Engineer: How does a nanobody grip a site where small, nonpolar alanines lie among charged side chains that are costly to pull out of water? The site spans helices and nearby loops of an antibiotic biosynthesis monooxygenase from an Alphaproteobacteria bacterium.

The target sequence is: MGGEPMLIVTGEIEIDPAAAEALRAAALPMMEATAREPGCRFYRFYQDVGRPGVFRVYEEWESQADLDAHMTTPHMAEWRRALGEIGVRRRQVRILSGATVREL

The starting nanobody is: QVQLQESGGGLVQAGGSLRLSCKASGITFSITIMTWYRQAPGKERELVALILSSGIKYTVDSVKGRFTISRDNVQNTVYLEMNNLKPEDTAVYYCNAYDKSSRLQYWGQGTQVTVSS

Co-folded model of the target and the binder:
């Protein structure tokens, strides 16, 4: 009964490009700690190749309950504080559900 | 007028230690992201370490465990403690300040670190 229906969380965070290294620095421990959470299948940040101040997070979670627990972790609190110091210009992050997986 | 003044560079034998300082004036230091960069002759400037005003910090893998960044928000100073120095650490070290309110970066003039084998 594999829990193949998962939640995908993805979206963009835009900051001043001058702070990109600070965001990269904060994101590394965030990804490491999140990867160890129960129900986290995948969690990474990606920098847009043409817009150095734009980052995309891509996350896969087994359940809403796992995602809800993630929101209360100490590393999530640290991440929010870091974003406040860096300064977020724009954020749009969405939860996608109901997807099925097929290989290409 | 923003000024960043680096000091503490010099000539040191491999395996030795140095402590770099960068004193900042003319900025609101307590909300500023501070970064150390270095540039070796003929190479591009590279990030070495950074520290957020909260104390969250990052050091690049090549110096992890040997270099430590810290800040003193009372003295408006950021430090780079460099231990177990190697010849490949030879470079001009620059202090950088990013002020998110003005969206400007500021650079010091640099301090030379030379590690002899």
């Amino acid at each position: 009964m594999g829990g193949e229906p998962m939640l995908i969380v993805t979206g963009e965070i835009e900051i001043d490009p001058a702070a990109a290294e600070a965001l990269r620095a904060a994101a590394l421990p965030m990804m490491e700690a999140t990867a160890r959470e129960p129900g986290c299948r995948f969690y990474r940040f990606y920098q847009d190749v043409g817009r150095p101040g734009v980052f995309r997070v891509y996350e896969e979670w087994e359940s809403q309950a796992d995602l809800d627990a993630h929101m209360t972790t100490p590393h999530m609190a640290e991440w929010r504080r870091a974003l406040g110091e860096i300064g977020v210009r724009r954020r749009q992050v969405r939860i996608l559900s109901g997807a099925t997986v097929r290989e290409l | 007028q923003v000024q960043l003044q680096e000091s503490g560079g010099g000539l040191v034998q491999a395996g030795g230690s140095l402590r770099l300082s960068c004193k900042a004036s003319g900025i609101t230091f307590s909300i500023t992201i501070m970064t150390w960069y270095r540039q070796a002759p003929g190479k591009e400037r590279e990030l070495v370490a950074l520290i957020l005003s909260s104390g969250i910090k990052y050091t690049v893998d090549s110096v992890k465990g040997r270099f430590t960044i810290s800040r003193d928000n009372v003295q408006n100073t950021v430090y780079l403690e460099m231990n177990n120095l190697k010849p490949e650490d030879t470079a001009v070290y620059y202090c950088n300040a990013y002020d998110k309110s003005s969206r400007l970066q500021y650079w010091g003039q640099g301090t030379q670190v030379t590690v002899s084998s």

Analyst: Every structure and binding effect here is computed, not measured. Numbering runs sequentially along each chain, with no antibody scheme. Swaps are always in the binder, and the residues they contact are the target's. Each mutant is compared with the baseline, the best design so far.

Engineer: The first mutant has L to F at position 52 in CDR2 and R to E at 103 in CDR3. L52 packs on target A82 and E85, while R103 pairs with D16 but sits near the positive R89. How does that look for binding?

Analyst: Promising: predicted binding improves, and this becomes the baseline. F52 also reaches A26 and I86, plausibly filling room left by the small alanines. E103 forms a salt bridge with R89, though it now faces like charge at D16. Either swap could be responsible.

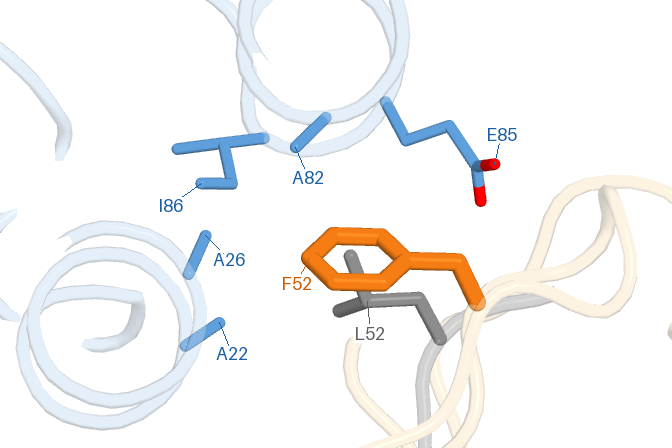
L to F at 52 with target A22, A26, A82, E85 and I86; in close-ups the old side chain is gray, the new one orange and the target blue. The close-ups each come from a single predicted structure, whose polar contacts are dashed; the description keeps to bonds found in a majority of the models.

Engineer: Next are L to P at 50, Y to E at 58 and E to G at 103. L50 touches target A22, Y58 covers A25, A26 and P29, and E103 pairs with R89. Is binding better?

Analyst: No, it's predicted to be far worse, with no dependable binding mode. Proline may distort the strand, and glutamate probably suits that nonpolar patch poorly.

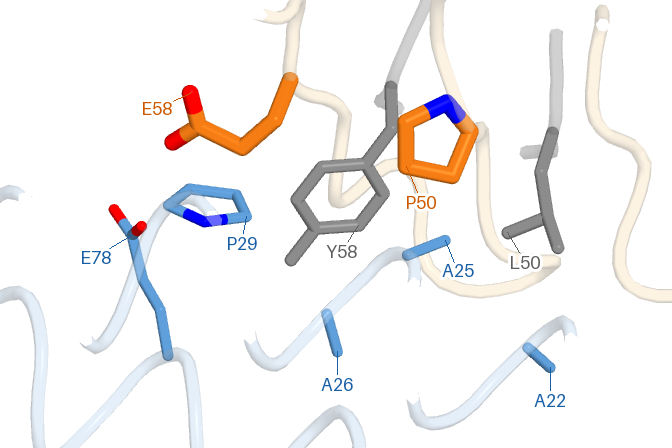
Y to E at 58 and L to P at 50, with target A22, A25, A26 and P29.

Engineer: Take S to I at 53 and S to R at 102. S53 hydrogen-bonds to target E85, partly through backbone, while S102 has no lasting contact. Is this a gain of affinity?

Analyst: Yes, predicted affinity improves, so both carry forward. I53 keeps the backbone bond and packs against E85, while R102 makes no stable contact. Binder T32 now bonds to E85's backbone, and binder K100 reaches G87. Closer packing around this helix end may explain the gain.

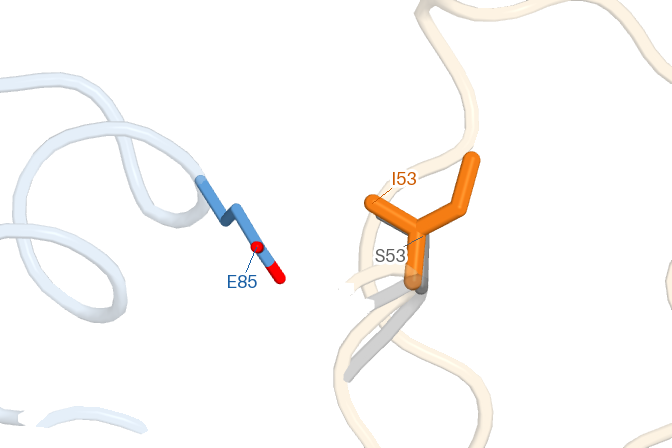
S to I at 53, with target E85.

Engineer: What's the likely effect of I to V at 56 with K to S at 100? I56 rests on target E78. K100 bonds to G84's backbone and lies along E85, I86 and G87.

Analyst: Likely a large loss in predicted binding. V56 touches E78 and R81. S100 bonds to E85's backbone and packs only on I86, and binder T32 loses E85. Serine is probably too short to cover the helix end as lysine does.

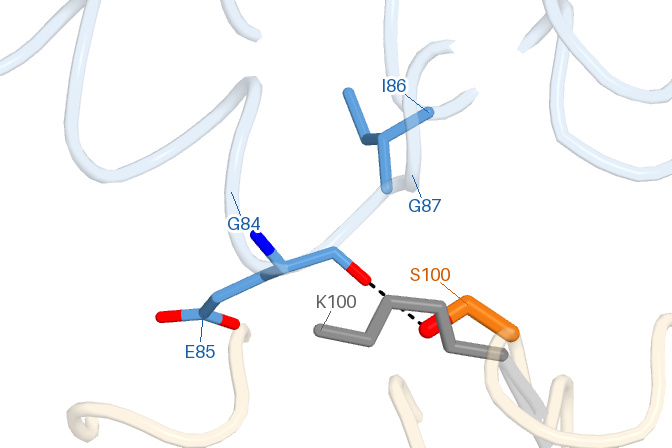
K to S at 100, with target G84, E85, I86 and G87.

Engineer: How do I to V at 33 in CDR1 and L to R at 104 look? I33 packs on target A22 and I86, and L104 has no regular partner.

Analyst: Favorable: modelled binding improves, giving a new baseline. V33 keeps only A22, and R104 just grazes D16. Those contacts don't explain the gain.

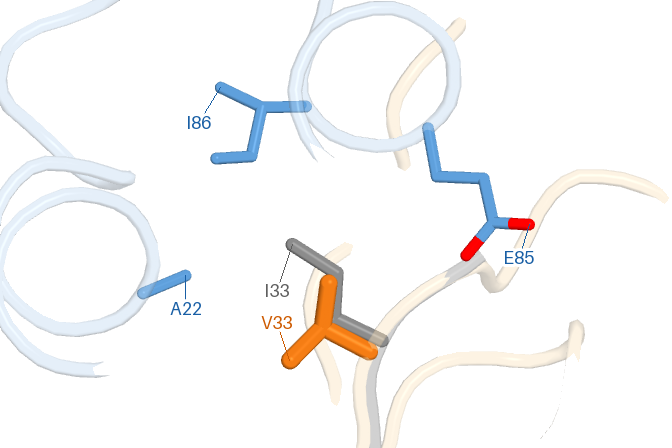
I to V at 33, with target A22, E85 and I86.

Engineer: Is binding better after S to R at 54 and R to G at 104? S54 hydrogen-bonds to target E85 through both side chain and backbone, and R104 brushes D16.

Analyst: No, the prediction is worse. R54 keeps the backbone bond and packs on E85, but forms no salt bridge. G104 skims D16 and A18, and binder Q105 loses a bond to A18's backbone. Serine's well-placed hydroxyl may matter more than an opposite charge.

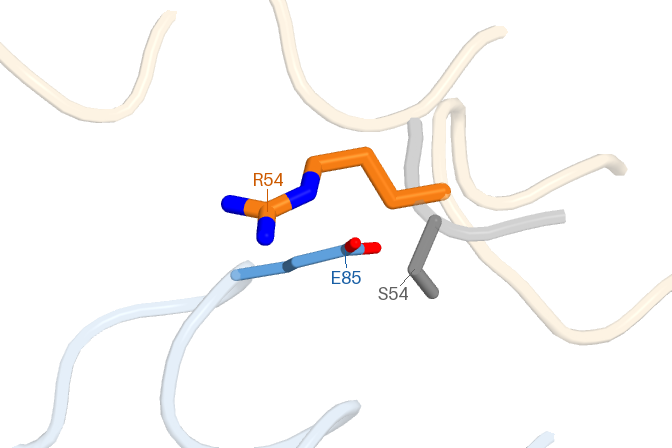
S to R at 54, with target E85.

Engineer: Do I to S at 56 and Y to D at 58 raise affinity? Here I56 packs on target E78 and A82, and Y58 on A25 and L28.

Analyst: No, they sharply reduce predicted affinity, and the binder shifts. S56 bonds to E78, D58 touches P29, and binder Y37 bonds to E21, but binder L50 and F52 leave A22. The new hydrogen bonds apparently can't repay the lost nonpolar packing.

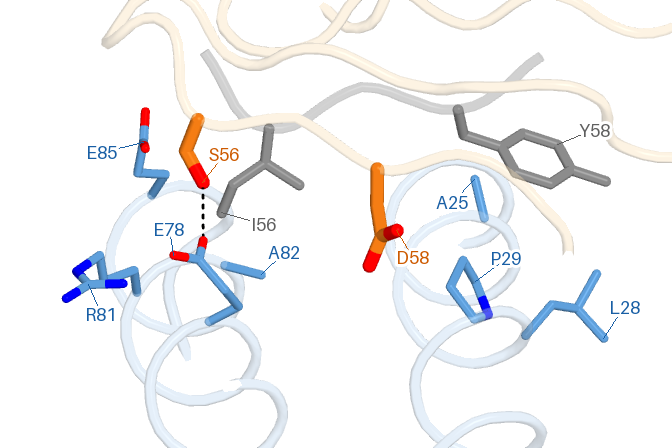
I to S at 56 and Y to D at 58, with target A25, L28, P29, E78 and A82.

Engineer: What should we expect from F to M at 52 and Y to F at 98? F52 spans target A22, A26, A82, E85 and I86. Y98 bonds to D16 and packs on it, A18 and A19.

Analyst: A loss in binding is expected. M52 no longer reaches A22 or A26. F98 keeps the packing but lacks the hydroxyl that bonds to D16. Either loss could account for it.

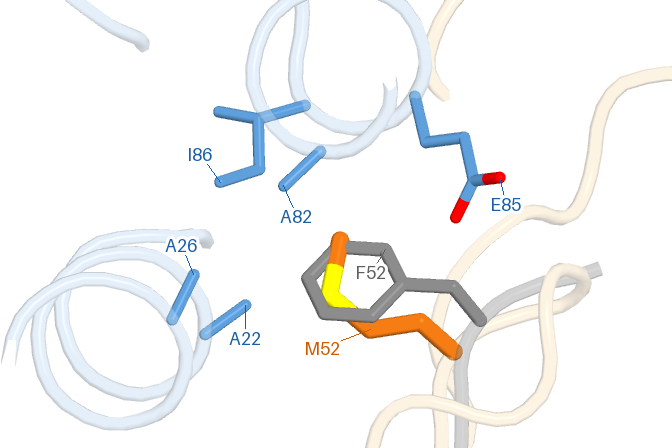
F to M at 52, with target A22, A26, A82, E85 and I86.

Engineer: Consider T to R at 32, F to Y at 52 and K to E at 100. T32 bonds to target E85's backbone, F52 sits between the helices, and K100 bonds to G84's backbone. How does binding look?

Analyst: Very poor: predicted binding deteriorates badly, and the pose is uncertain. A helix's C-terminal end generally favors positive charge, so E100 may be repelled, and Y52 may bury a hydroxyl. Their effects can't be separated from R32's.

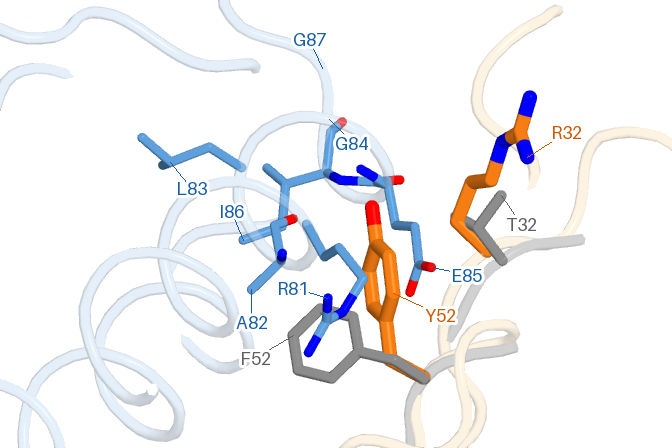
F to Y at 52 and T to R at 32, overlaid on the baseline pose, with target A82, G84, E85 and I86.

Engineer: Now I to K at 31, T to L at 32 and V back to I at 33. I31 has no consistent contact, T32 bonds to and packs on target E85, and V33 touches A22. Is binding better or not?

Analyst: Better, as computed, and all three join the baseline. K31 and L32 have no steady partners, while I33 covers A22, E85 and I86. That packing may help, but valine wins in the earlier mutant, so isoleucine can't take clear credit.

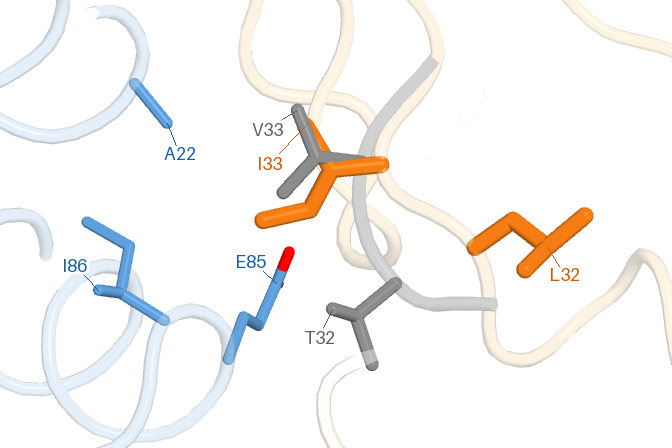
V to I at 33 and T to L at 32, with target A22, E85 and I86.

Engineer: Is F to L at 52 with I to V at 56 a gain of affinity? F52 contacts both target helices, and I56 touches E78.

Analyst: No, predicted affinity drops. V56 keeps E78, but L52 holds only A82 and E85, and binder I33 loses A22. This fits the first mutant: leucine seems too small to bridge the helices.

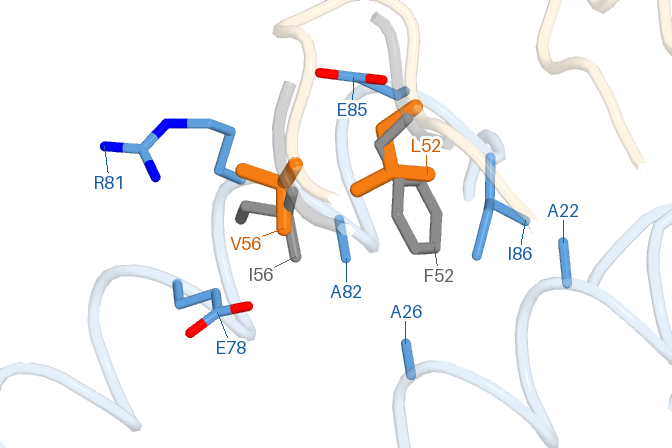
F to L at 52 and I to V at 56, with target A22, A26, E78, A82, E85 and I86.

Engineer: What's the likely effect of F to I at 52 and S to Q at 54? F52 reaches from target A22 to I86, and S54 bonds to E85.

Analyst: Likely a steep loss in modelled binding. I52 misses A22 and A26, Q54 finds no stable partner, and binder I53 loses its backbone bond to E85. CDR2 seems to give up both its packing and its polar anchor.

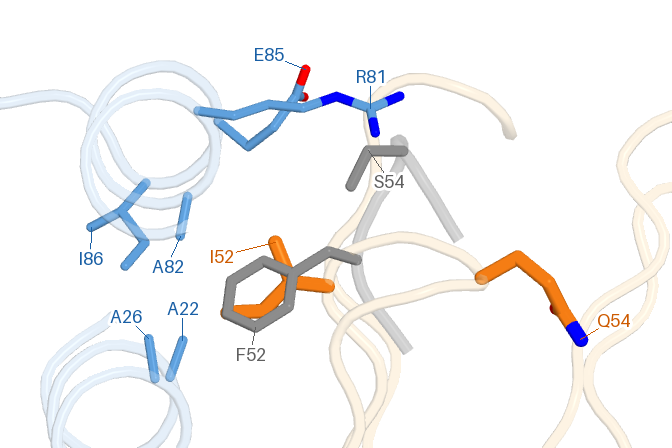
F to I at 52 and S to Q at 54, with target A22, A26, A82, E85 and I86.

Engineer: In CDR3, take K to R at 100, E to R at 103 and Q to K at 105. K100 contacts target G84, I86 and G87, E103 pairs with R89, and Q105 bonds to A18's backbone. How does that look?

Analyst: Poor: modelled binding deteriorates. R100 keeps G84 and G87 but loses I86. R103 faces R89's like charge with no salt bridge to D16, and K105 touches A18 without bonding. Specific pairings seem to count for more than added positive charge.

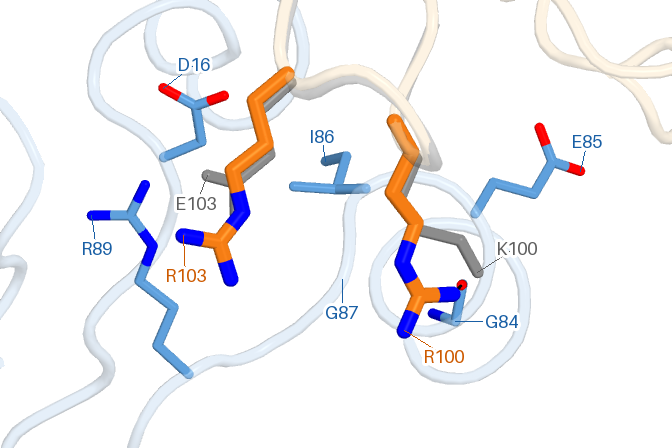
K to R at 100 and E to R at 103, with target D16, G84, I86, G87 and R89.

Engineer: Is binding better with S to D at 54 and Y to I at 58? S54 bonds to target E85, and Y58 lies on A25 and L28.

Analyst: No, it's predicted to be much worse. D54 keeps the backbone bond but sets a negative charge beside E85, which probably repels it. I58 touches A25 and A26 but misses L28, and binder I33 and F52 lose A22.

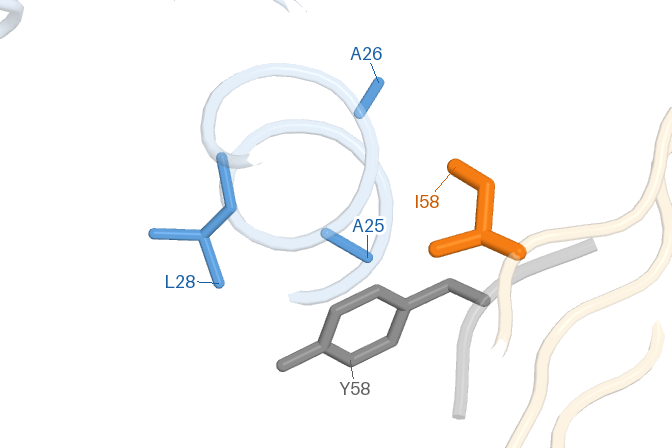
Y to I at 58, with target A25, A26 and L28.

Engineer: Do L to W at 50 and F to Y at 52 gain affinity? Both old residues pack on target A22, with F52 extending across to A82.

Analyst: No, computed affinity falls heavily, and no reliable complex emerges. Tryptophan may crowd the helix, or tyrosine's hydroxyl may lack a partner. Both mutants with Y52 fare this way, though neither isolates it.

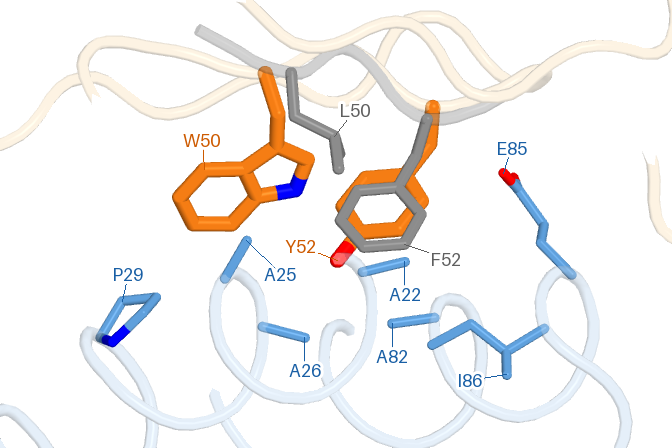
F to Y at 52 and L to W at 50, with target A22, A25, A26, A82 and I86.

Engineer: What's the likely effect of L to F at 50 and Y to S at 58, where L50 touches target A22 and Y58 touches A25 and L28?

Analyst: Binding is predicted to weaken. F50 packs on A25, A26 and P29, S58 touches P29, and binder Y37 bonds to E21. But binder I56 loses E78 and binder K100 loses G87. The new ring may only partly replace the missing one.

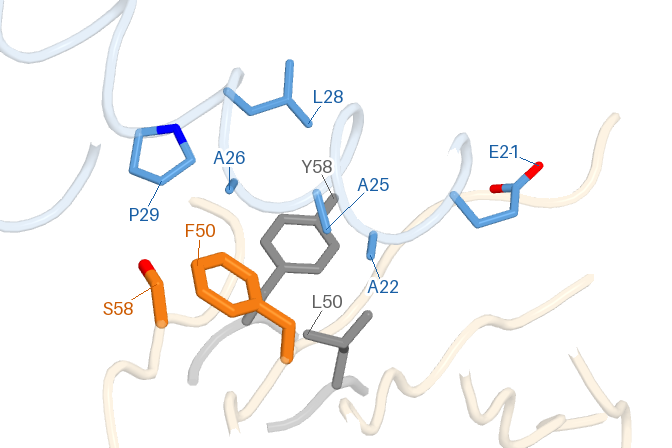
L to F at 50 and Y to S at 58, with target A22, A25, A26, L28 and P29.

Engineer: How does I to L at both 53 and 56 look? I53 packs on target E85 and bonds to it through backbone, and I56 packs on E78.

Analyst: Unfavorable: predicted binding declines. The leucines keep the same contacts, so those offer no explanation. Isoleucine's branching near the backbone might shape the loop better.

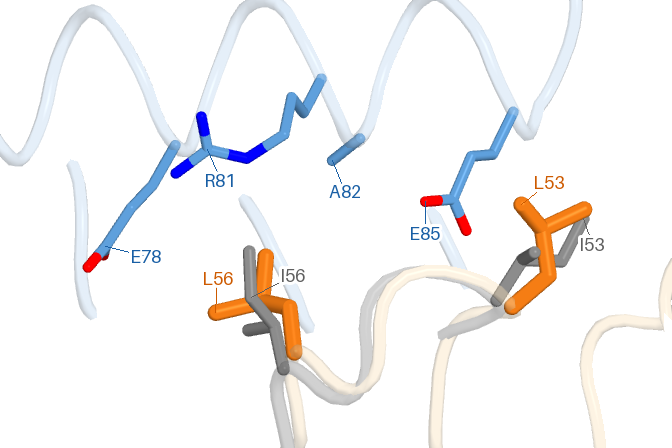
I to L at 53 and 56, with target E78, R81, A82 and E85.

Engineer: Is binding better after Y to Q at 58 and K to Y at 100? Y58 covers target A25 and L28, and K100 bonds to G84's backbone.

Analyst: No, it's predicted to be far worse, with no trustworthy placement. Glutamine presumably can't supply the ring's nonpolar surface, and tyrosine lacks lysine's charge and flexibility.

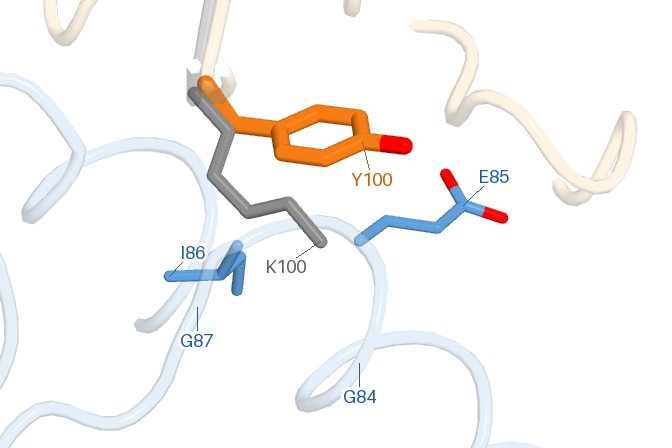
K to Y at 100, with target G84, E85, I86 and G87.

Engineer: Take L to R at 50, F to K at 52 and K to N at 100. L50 and F52 share target A22, and K100 lies by G84, I86 and G87. Is this a gain of affinity?

Analyst: No, predicted affinity plunges, and the binder has no convincing pose. Burying charges against alanines is probably costly, and asparagine may lack lysine's reach.

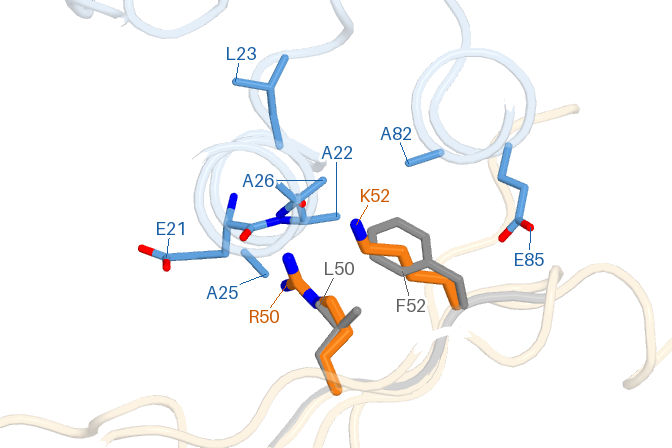
F to K at 52 and L to R at 50, with target A22, A25, A26, A82 and E85.

Engineer: Which design is best overall?

Analyst: The baseline that adds K31, L32 and I33, and retains F52, I53, R102, E103 and R104. It's predicted to bind far better than the start, with a confidently modelled interface.

Its sequence is: QVQLQESGGGLVQAGGSLRLSCKASGITFSKLIMTWYRQAPGKERELVALIFISGIKYTVDSVKGRFTISRDNVQNTVYLEMNNLKPEDTAVYYCNAYDKSRERQYWGQGTQVTVSS

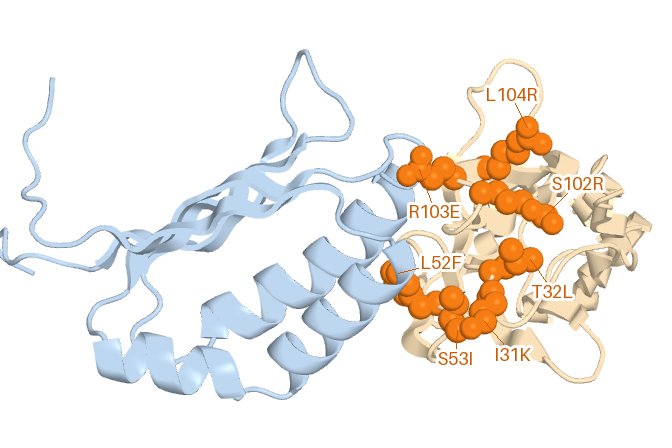
The whole final complex, with the target pale blue, the binder pale orange and side chains that differ from the start as orange spheres.

Engineer: So what does this target want from a binder?

Analyst: The predictions favor a nonpolar center: binder F52 bridging the helices, I33 and L50 on target A22, Y58 over A25 and L28, and I56 against E78. Around it, they favor I53 and the small hydroxyl of S54 at target E85, and K100 at the helix end by G84. They also favor Y98 bonding to target D16, Q105 to A18's backbone, and an acid at 103 facing R89.

They disfavor charged or polar groups in that center, smaller residues at 52, proline or extra bulk at 50, acidic or long side chains at 54, and replacing Y58 or K100. Every mutant combines swaps, so each preference for a single position remains an inference.